Biochemist: The target is an acyl carrier protein from an unclassified Pseudomonas, and the binder is an antibody Fv.

Target: MDYFKSTRRNITPNSRLVEDLYIDSMSLVELVMALNESFAIELPEDEVAQWKTVRDICTSIVSCPHTMS

Starting design: VH: EVQLVQSGAEVKKPGESLRISCKGSGYTFTSYEIEWVRQMPGKGLEWMGDIDPGSSATTYSPSFQGHVTISADKSISTAYLQWSSLKASDTAMYYCARFSRGSSWSFDYWGQGTLVTVSS VL: DIVMTQTPLSLPVTPGEPASISCKSSQSEEFRLILYLFLTWYLQKPGQSPQLLIYWASRRASGVPDRFSGSGSGTDFTLKISRVEAEDVGVYYCQNVANVPLTFGQGTKLEIK

Co-folded model of the target and the binder:
């Protein structure tokens, strides 16, 4: 019980998208669309399919080339 | 339709105890955390803490730790906010809100508020 | 604790004109992408409960008109209303939903002048 109390609400790069954040496939699609628009990028489907953690999202954003506006 | 219905307004004296409630309907109650937010008269929103009704796990803002108790009864889809001894400074509007884990990661539905007035 | 600082605190606007509200996080630069994912905006209309307006810094909640848009740069976030309408009056709050405490900004009161 105590080990859930302090970390239950804190997002870190190691937070797991499914197990900790409960992101489902519909929300993941919506999130990818939001990120593509916000950062002017197109996240590769094969990278998105491999995402496990928040760090994976951040890594994909940083390494993704910008699309033409 | 998702709804959070809070208990009615309260007028209390300092030193009295109080428990206010937030009943969720239109969704699976144990799948979403319930958040509590204070709004003092003419002031902004202050996050107080939350509860996972499925596990009964709670998290408190440091500002409210030890001052209130958050609990839930999942058999009746209800969360509670409780004081053992009210102070005049507890006079405020109190909101509950549902936390949408796994989708918008936000307070997506809010109760109508419970006005608590504590005066001598 | 993470502090969310909103500017301005009061925003009188002529109907039909644009409005812009800033929210700055005291969170460190290394968490800026995480905060972008978990920065939320709410509107509290006069006499009403708060309502979700924008999530993930830029995504409009259901029923929110497209004149509302959100954006972020580093730890600085902006809510814009392209053409203010009378129904937009109220207090706007940003919130950090990534880390406890889940602090709100102080609020920006938008008024028709």
């Amino acid at each position: 019980m105590d080990y859930f109390k302090s970390t239950r609400r804190n997002i870190t790069p190691n937070s797991r998208l499914v197990e900790d954040l409960y992101i489902d496939s519909m929300s993941l699609v919506e999130l990818v669309m939001a990120l593509n628009e916000s950062f002017a990028i197109e996240l590769p489907e094969d990278e998105v399919a491999q995402w496990k953690t928040v760090r994976d999202i951040c890594t994909s954003i940083v390494s993704c080339p910008h699309t033409m506006s | 339709e998702v709804q959070l219905v809070q208990s009615g307004a309260e007028v209390k004296k300092p030193g009295e105890s109080l428990r206010i409630s937030c009943k969720g309907s239109g969704y699976t109650f144990t799948s979403y955390e319930i958040e509590w937010v204070r709004q003092m008269p003419g002031k902004g929103l202050e996050w107080m803490g939350d509860i996972d009704p499925g596990s009964s796990a709670t998290t408190y803002s440091p500002s409210f730790q030890g001052h209130v108790t958050i609990s839930a009864d999942k058999s009746i889809s209800t969360a509670y906010l409780q004081w053992s001894s009210l102070k005049a400074s507890d006079t405020a509007m109190y909101y509950c809100a549902r936390f949408s884990r796994g989708s918008s990661w936000s307070f997506d539905y809010w109760g109508q508020g419970t006005l608590v007035t504590v005066s001598s | 604790d993470i502090v969310m600082t909103q500017t301005p605190l009061s925003l009188p606007v002529t109907p039909g004109e644009p409005a812009s509200i800033s929210c700055k996080s005291s969170q460190s630069e290394e968490f800026r992408l995480i905060l972008y994912l978990f920065l939320t905006w709410y509107l509290q209309k006069p006499g009403q409960s708060p309502q979700l307006l924008i999530y993930w810094a830029s995504r409009r909640a259901s029923g929110v008109p497209d004149r509302f848009s959100g954006s972020g740069s580093g730890t600085d976030f902006t809510l814009k209303i392209s053409r203010v309408e009378a129904e937009d009056v109220g207090v706007y709050y940003c919130q950090n939903v990534a880390n406890v405490p889940l602090t709100f900004g102080q609020g920006t009161k938008l008024e028709i002048k």

How does the antibody sit?

Structural biologist: Every structure and outcome here is a computed prediction, with no binding measured. HC and LC mark the antibody's heavy and light chains, each numbered sequentially, and unmarked residues are the target's.

HC Glu33, HC Glu35 and HC Asp50 form salt bridges with the target's Arg8–Arg9 stretch, while CDR-H3 lies against Leu21 and Tyr22. CDR-L1 covers a hydrophobic surface including Ile11, Leu35, Phe39 and Val54, and CDR-L2 meets the helix bearing Glu30.

Biochemist: In the first round, does binding get worse or better with HC Phe99→Ile, LC Leu33→Lys and LC Ser58→Pro?

Structural biologist: Worse, the prediction says, so the starting design remains the current lead. HC Ile99 only grazes Arg9, LC Lys33 leaves Phe39 and Cys58 for Val62, and LC Pro58 loses the hydrogen bond to Ser38. Charge probably suits that hydrophobic patch poorly, but no substitution is isolated.

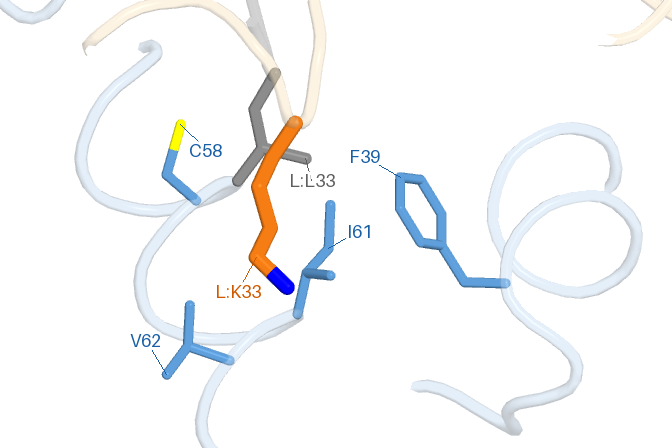
LC Leu33→Lys, with the old side chain gray, the new one orange, and target Phe39, Cys58, Ile61 and Val62 blue. Throughout, dashed lines are the polar contacts of just the one model drawn; the description keeps to bonds found in a majority of the models.

Biochemist: In what direction, if any, does HC Arg101→Ile move binding?

Structural biologist: Predicted binding stays about level, and the substitution is not kept. Either side chain rests against Tyr22, suggesting that this contact needs no positive charge.

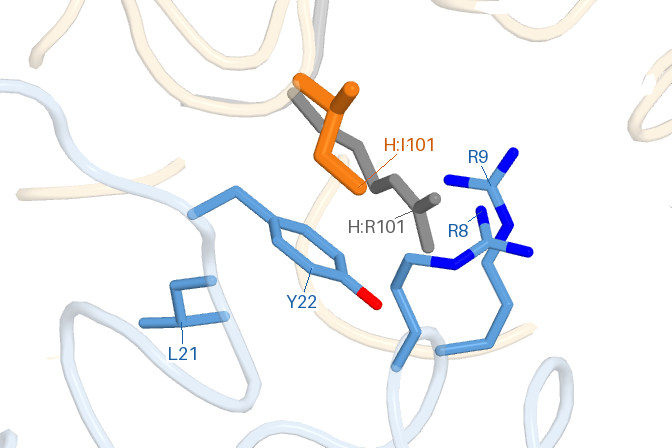
HC Arg101→Ile with target Leu21 and Tyr22.

Biochemist: Does the antibody bind better with HC Glu33→Ile and HC Phe99→Leu?

Structural biologist: Yes, better as modelled, and this becomes the current lead. HC Ile33 gives up the salt bridges to Arg8 and Arg9, and HC Leu99 merely brushes Arg8 where phenylalanine lay against Arg9. The pose shifts: HC Trp105 now hydrogen-bonds to the Leu21 backbone, and LC Phe38 also reaches Leu21. That new seating may outweigh the lost charge pairs.

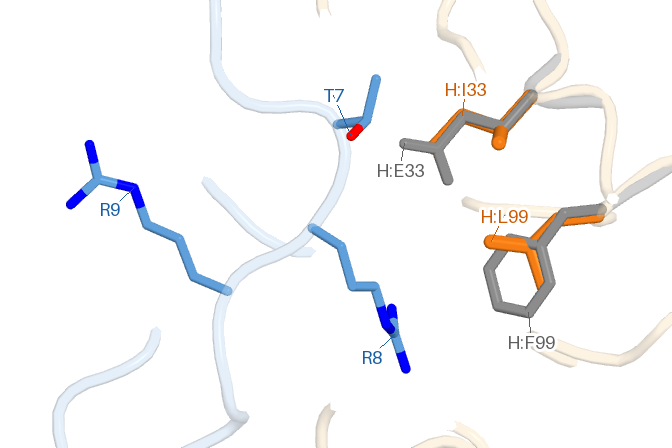
HC Glu33→Ile and HC Phe99→Leu with target Thr7, Arg8 and Arg9.

Biochemist: Does HC Asp52→Tyr make a better or a worse binder?

Structural biologist: A worse one, by prediction, so it is dropped. The aspartate hardly meets Lys5, whereas tyrosine leans on Phe4. However, HC Gly102 loses its backbone hydrogen bond with Leu21, so the added contact may come at the expense of CDR-H3's fit.

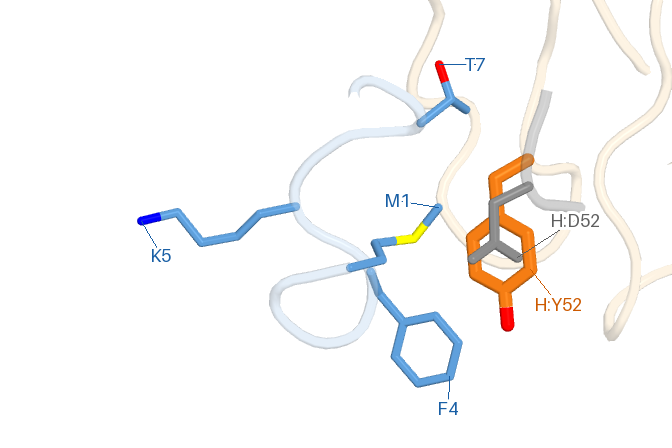
HC Asp52→Tyr with target Phe4 and Lys5.

Biochemist: With HC Trp105→Phe, does binding suffer?

Structural biologist: Yes, predicted binding suffers greatly, and tryptophan stays. Phenylalanine still touches Leu21 but lacks the indole NH that bonds to its backbone. The HC Gly102 bond to Leu21 and the HC Arg101 contact with Tyr22 also go, suggesting that tryptophan anchors the loop.

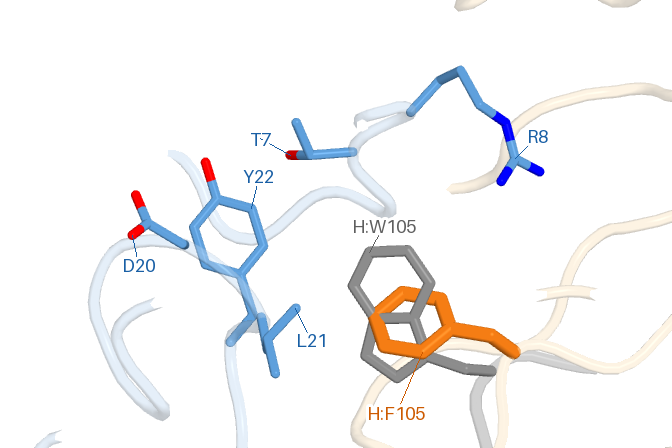
HC Trp105→Phe with target Asp20, Leu21 and Tyr22.

Biochemist: Is binding worse or better with LC Val100→Leu?

Structural biologist: Better, in the prediction, and it joins the current lead. Leucine keeps valine's contact with Arg8 and backbone hydrogen bond to Asn10, and extends to Arg9. It probably covers more of the arginines' nonpolar stems. LC Leu37 also gains contact with Leu35.

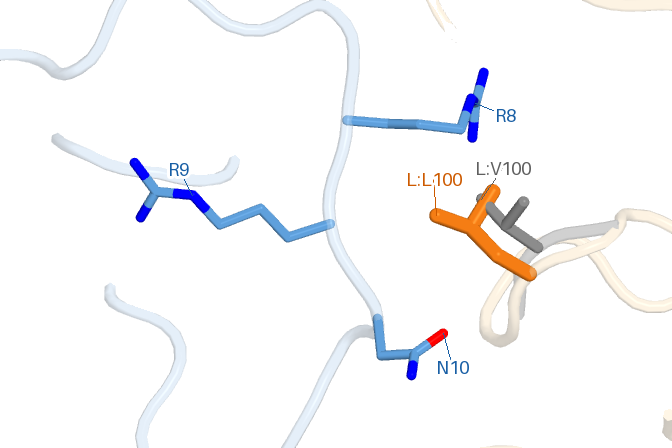
LC Val100→Leu with target Arg8, Arg9 and Asn10.

Biochemist: Which way, if any, do HC Ile33→Ala, HC Glu35→Tyr and LC Leu37→Val move binding?

Structural biologist: Sharply downward, as computed, so none is kept. HC Ala33 loses contact with Thr7, HC Tyr35 cannot keep the salt bridge to Arg8, and the shorter LC Val37 meets Leu31 instead of Leu35. Any of these could contribute.

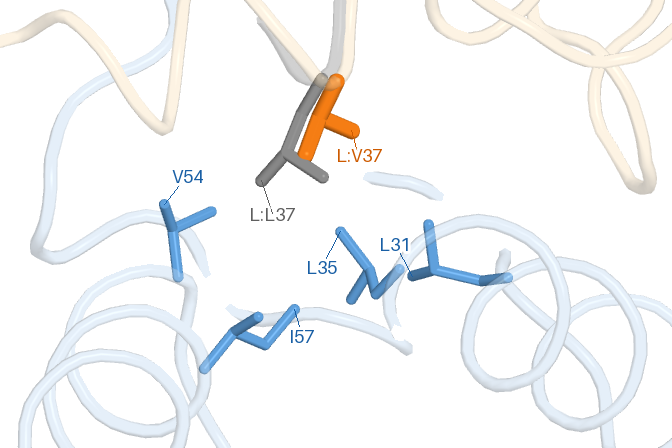
LC Leu37→Val with target Leu31 and Leu35.

Biochemist: Does it bind better with HC Gly102→Ile?

Structural biologist: No, it is predicted to bind worse, so glycine stays. The backbone still bonds to Ser27 but loses its hydrogen bonds with the Leu21 and Asp24 backbones. Having no side chain probably lets glycine bring the main chains close together.

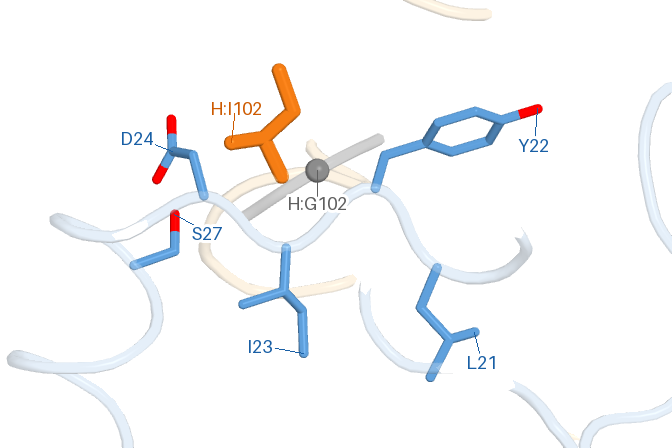
HC Gly102→Ile with target Leu21, Asp24 and Ser27.

Biochemist: Do HC Glu35→Asp, HC Gly102→His and LC Tyr36→Glu give a better or a worse binder?

Structural biologist: A far worse one, as modelled, and the current lead stands. The shorter HC Asp35 loses the Arg8 salt bridge. HC His102 trades glycine's backbone bonds for a hydrogen bond to Glu30. LC Glu36 still bonds to Ser38 and touches Phe39, but no longer nestles against Ser38. Replacing the glycine is a plausible cause, though not isolated here.

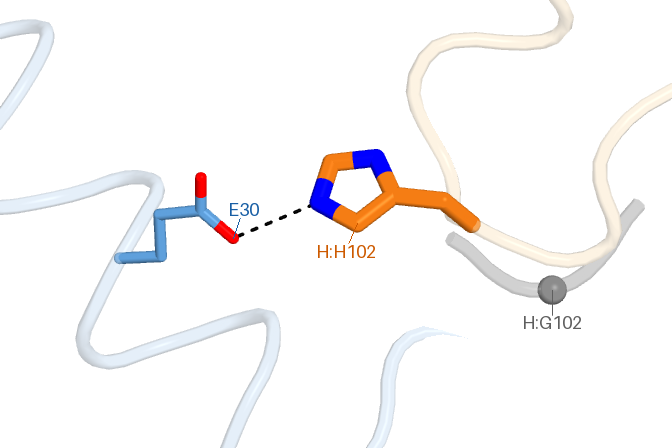
HC Gly102→His with target Glu30, the old binder superimposed on the new pose.

Biochemist: Does binding suffer with HC Ala57→Leu, HC Thr59→Arg and LC Ile34→Tyr?

Structural biologist: Yes, it is expected to suffer badly, and all are discarded. HC Leu57 loosens the contact with Ser6, HC Arg59 loses the hydrogen bond to Thr7, and LC Tyr34 exchanges Thr12 for Cys58. Each is bulkier, and contacts with Asp24 and Leu35 vanish elsewhere, so crowding may be responsible.

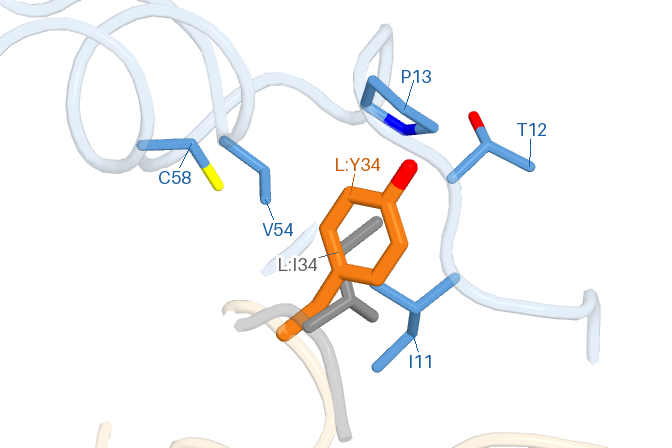
LC Ile34→Tyr with target Thr12, Pro13, Val54 and Cys58.

Biochemist: Does binding get worse or better with LC Leu100→Met?

Structural biologist: Worse, by prediction, so the current lead is unchanged. Methionine holds Arg8 and Asn10 but lets go of Arg9, and LC Leu37 loses Leu35. Leucine's combination of reach and branching may fit this spot better.

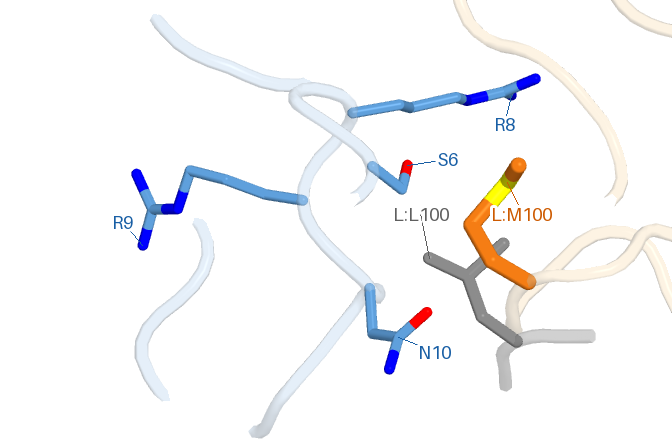
LC Leu100→Met with target Arg8, Arg9 and Asn10.

Biochemist: In what direction, if any, do HC Ser55→Asp, LC Leu37→Gly and LC Phe38→Gly take binding?

Structural biologist: Steeply downward in the prediction, and none carries forward. The variant cannot be placed reliably, so its contacts are unknown. In the current lead, LC Leu37 covers Leu35 and LC Phe38 covers Ile11 and Leu21, while HC Ser55 has no stable partner. The glycines remove hydrophobic surface and probably loosen CDR-L1.

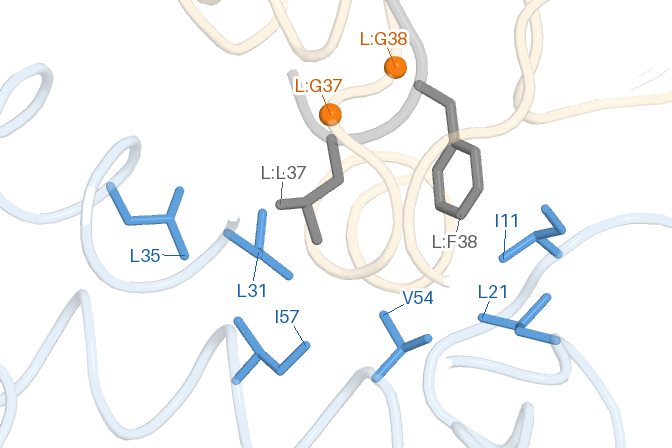
LC Leu37→Gly and LC Phe38→Gly, overlaid on the earlier pose, with target Ile11, Leu21 and Leu35.

Biochemist: Does it bind better with HC Ile33→Asp, HC Ser103→His and LC Leu100→Val?

Structural biologist: Yes, predicted binding improves, and all three enter the current lead. Where serine only skims Ile23 and Ser27, HC His103 settles against Ser27 and hydrogen-bonds to Glu30. HC Asp33 loses the Thr7 contact, and LC Val100 keeps Arg9 and Asn10 but not Arg8. Histidine offers the most visible explanation, but it is not tested alone.

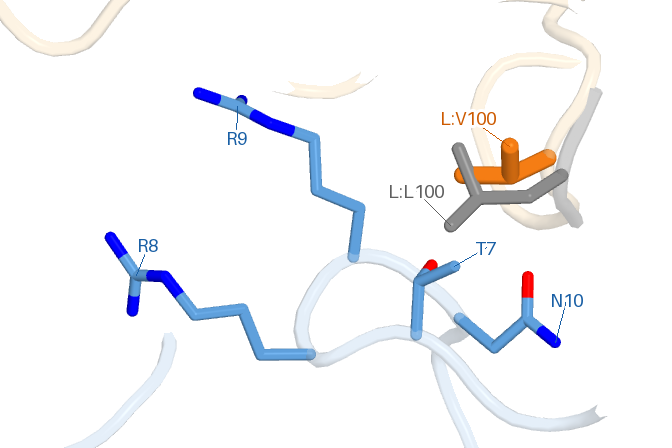
LC Leu100→Val with target Arg8, Arg9 and Asn10.

Biochemist: Is it a better or a worse binder with LC Leu37→Val, LC Tyr55→Asn and LC Arg59→Tyr?

Structural biologist: Much worse, as computed, so these are dropped. LC Val37 again moves from Leu35 to Leu31. LC Asn55 loses the hydrogen bond to Glu30, and LC Tyr59 replaces the Glu30 salt bridge with a hydrogen bond. HC His103 also disengages, so that carboxylate is probably less well satisfied.

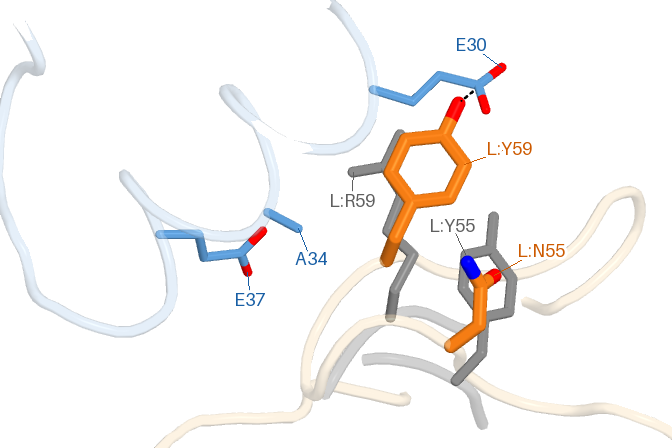
LC Arg59→Tyr and LC Tyr55→Asn with target Glu30, Ala34 and Glu37.

Biochemist: With HC Ile51→Gln, HC Leu99→Phe and LC Phe31→Leu, does binding suffer?

Structural biologist: Yes, modelled binding falls a long way, and the current lead holds. HC Gln51 gains only a faint touch on Arg8, and LC Leu31 nearly loses Pro13. HC Phe99 returns to Arg9, while HC Trp105 loses its bond to Leu21. This resembles the starting arrangement, so the earlier shift may be partly undone.

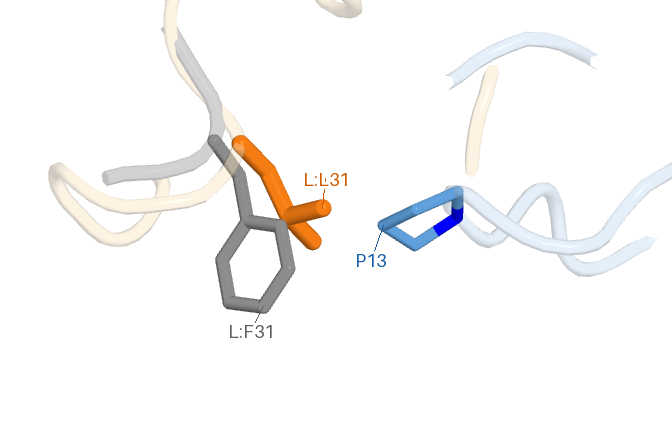
LC Phe31→Leu with target Pro13.

Biochemist: Is binding worse or better with HC Ile51→Tyr, LC Leu33→Trp and LC Asn99→Leu?

Structural biologist: Far worse, by prediction, and none is retained. HC Tyr51, like isoleucine, has no lasting contact. LC Trp33 adds Val62 and LC Leu99 sits more firmly on Asn10, but LC Ile34 loses Val54 and LC Leu37 loses Leu35. Extra bulk may displace CDR-L1, though the contacts do not clearly explain so large a drop.

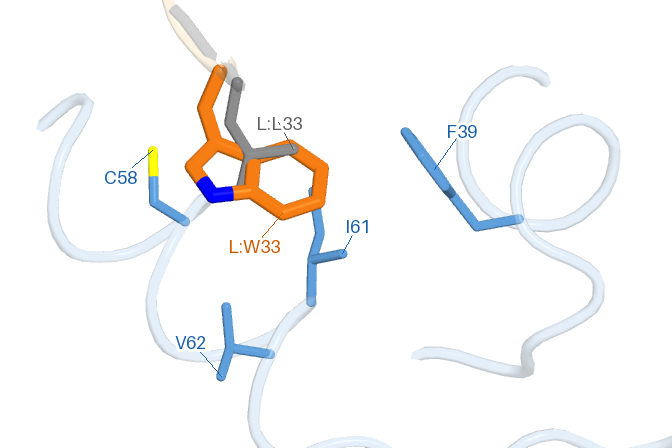
LC Leu33→Trp with target Phe39, Cys58, Ile61 and Val62.

Biochemist: Which way, if any, do HC Arg101→Lys and LC Tyr36→Gly move binding?

Structural biologist: Strongly downward, as modelled, so neither is kept. HC Lys101 still meets Tyr22, but LC Gly36 loses the ring against Ser38 and Phe39, along with the hydrogen bond to Ser38. Since HC position 101 tolerates isoleucine in an earlier design, I suspect the missing tyrosine, without proof.

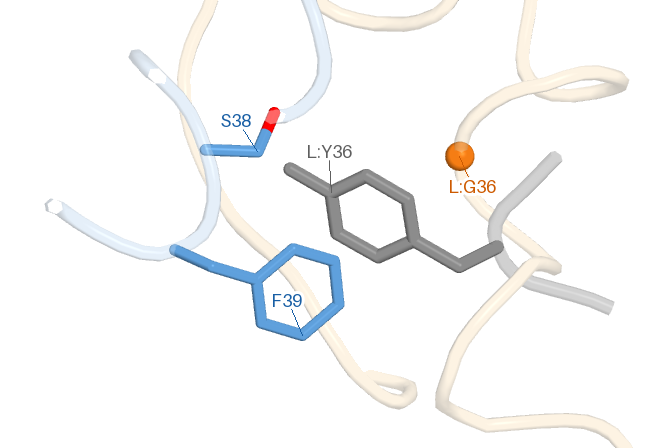
LC Tyr36→Gly with target Ser38 and Phe39.

Biochemist: Which design comes out best overall?

Structural biologist: The one from round thirteen: VH: EVQLVQSGAEVKKPGESLRISCKGSGYTFTSYDIEWVRQMPGKGLEWMGDIDPGSSATTYSPSFQGHVTISADKSISTAYLQWSSLKASDTAMYYCARLSRGHSWSFDYWGQGTLVTVSS VL: DIVMTQTPLSLPVTPGEPASISCKSSQSEEFRLILYLFLTWYLQKPGQSPQLLIYWASRRASGVPDRFSGSGSGTDFTLKISRVEAEDVGVYYCQNVANVPLTFGQGTKLEIK

It differs from the start by HC Glu33→Asp, HC Phe99→Leu and HC Ser103→His. It is predicted to bind far better, with a confidently modelled interface.

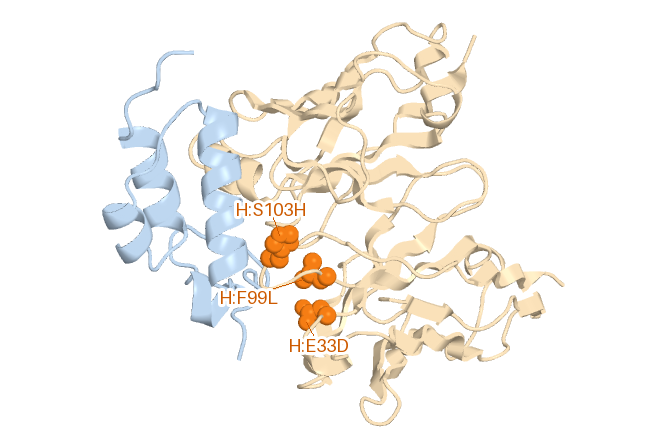
The final complex, with the target pale blue, the binder pale orange and side chains that differ from the start as orange spheres.

Biochemist: What does this target want from a binder?

Structural biologist: The predictions favor a CDR-H3 that hydrogen-bonds to the backbone at Leu21 and Asp24. Single substitutions support tiny HC Gly102 and the indole of HC Trp105. Beside Arg8 and Arg9, leucine does best at LC position 100 when changed alone, although the best design carries valine.

Grouped substitutions suggest the rest. The hydrophobic face suits aliphatic LC Leu33, LC Ile34 and LC Leu37, with aromatic LC Phe31, LC Tyr36 and LC Phe38. Glu30 suits hydrogen-bond donors and positive charge, from HC His103, LC Tyr55 and LC Arg59, and HC Leu99 accompanies the favored pose.

The predictions argue against bulk at HC position 102, against shrinking, enlarging or charging the CDR-L1 contact residues, and against gaining a peripheral contact at the cost of CDR-H3's backbone bonds.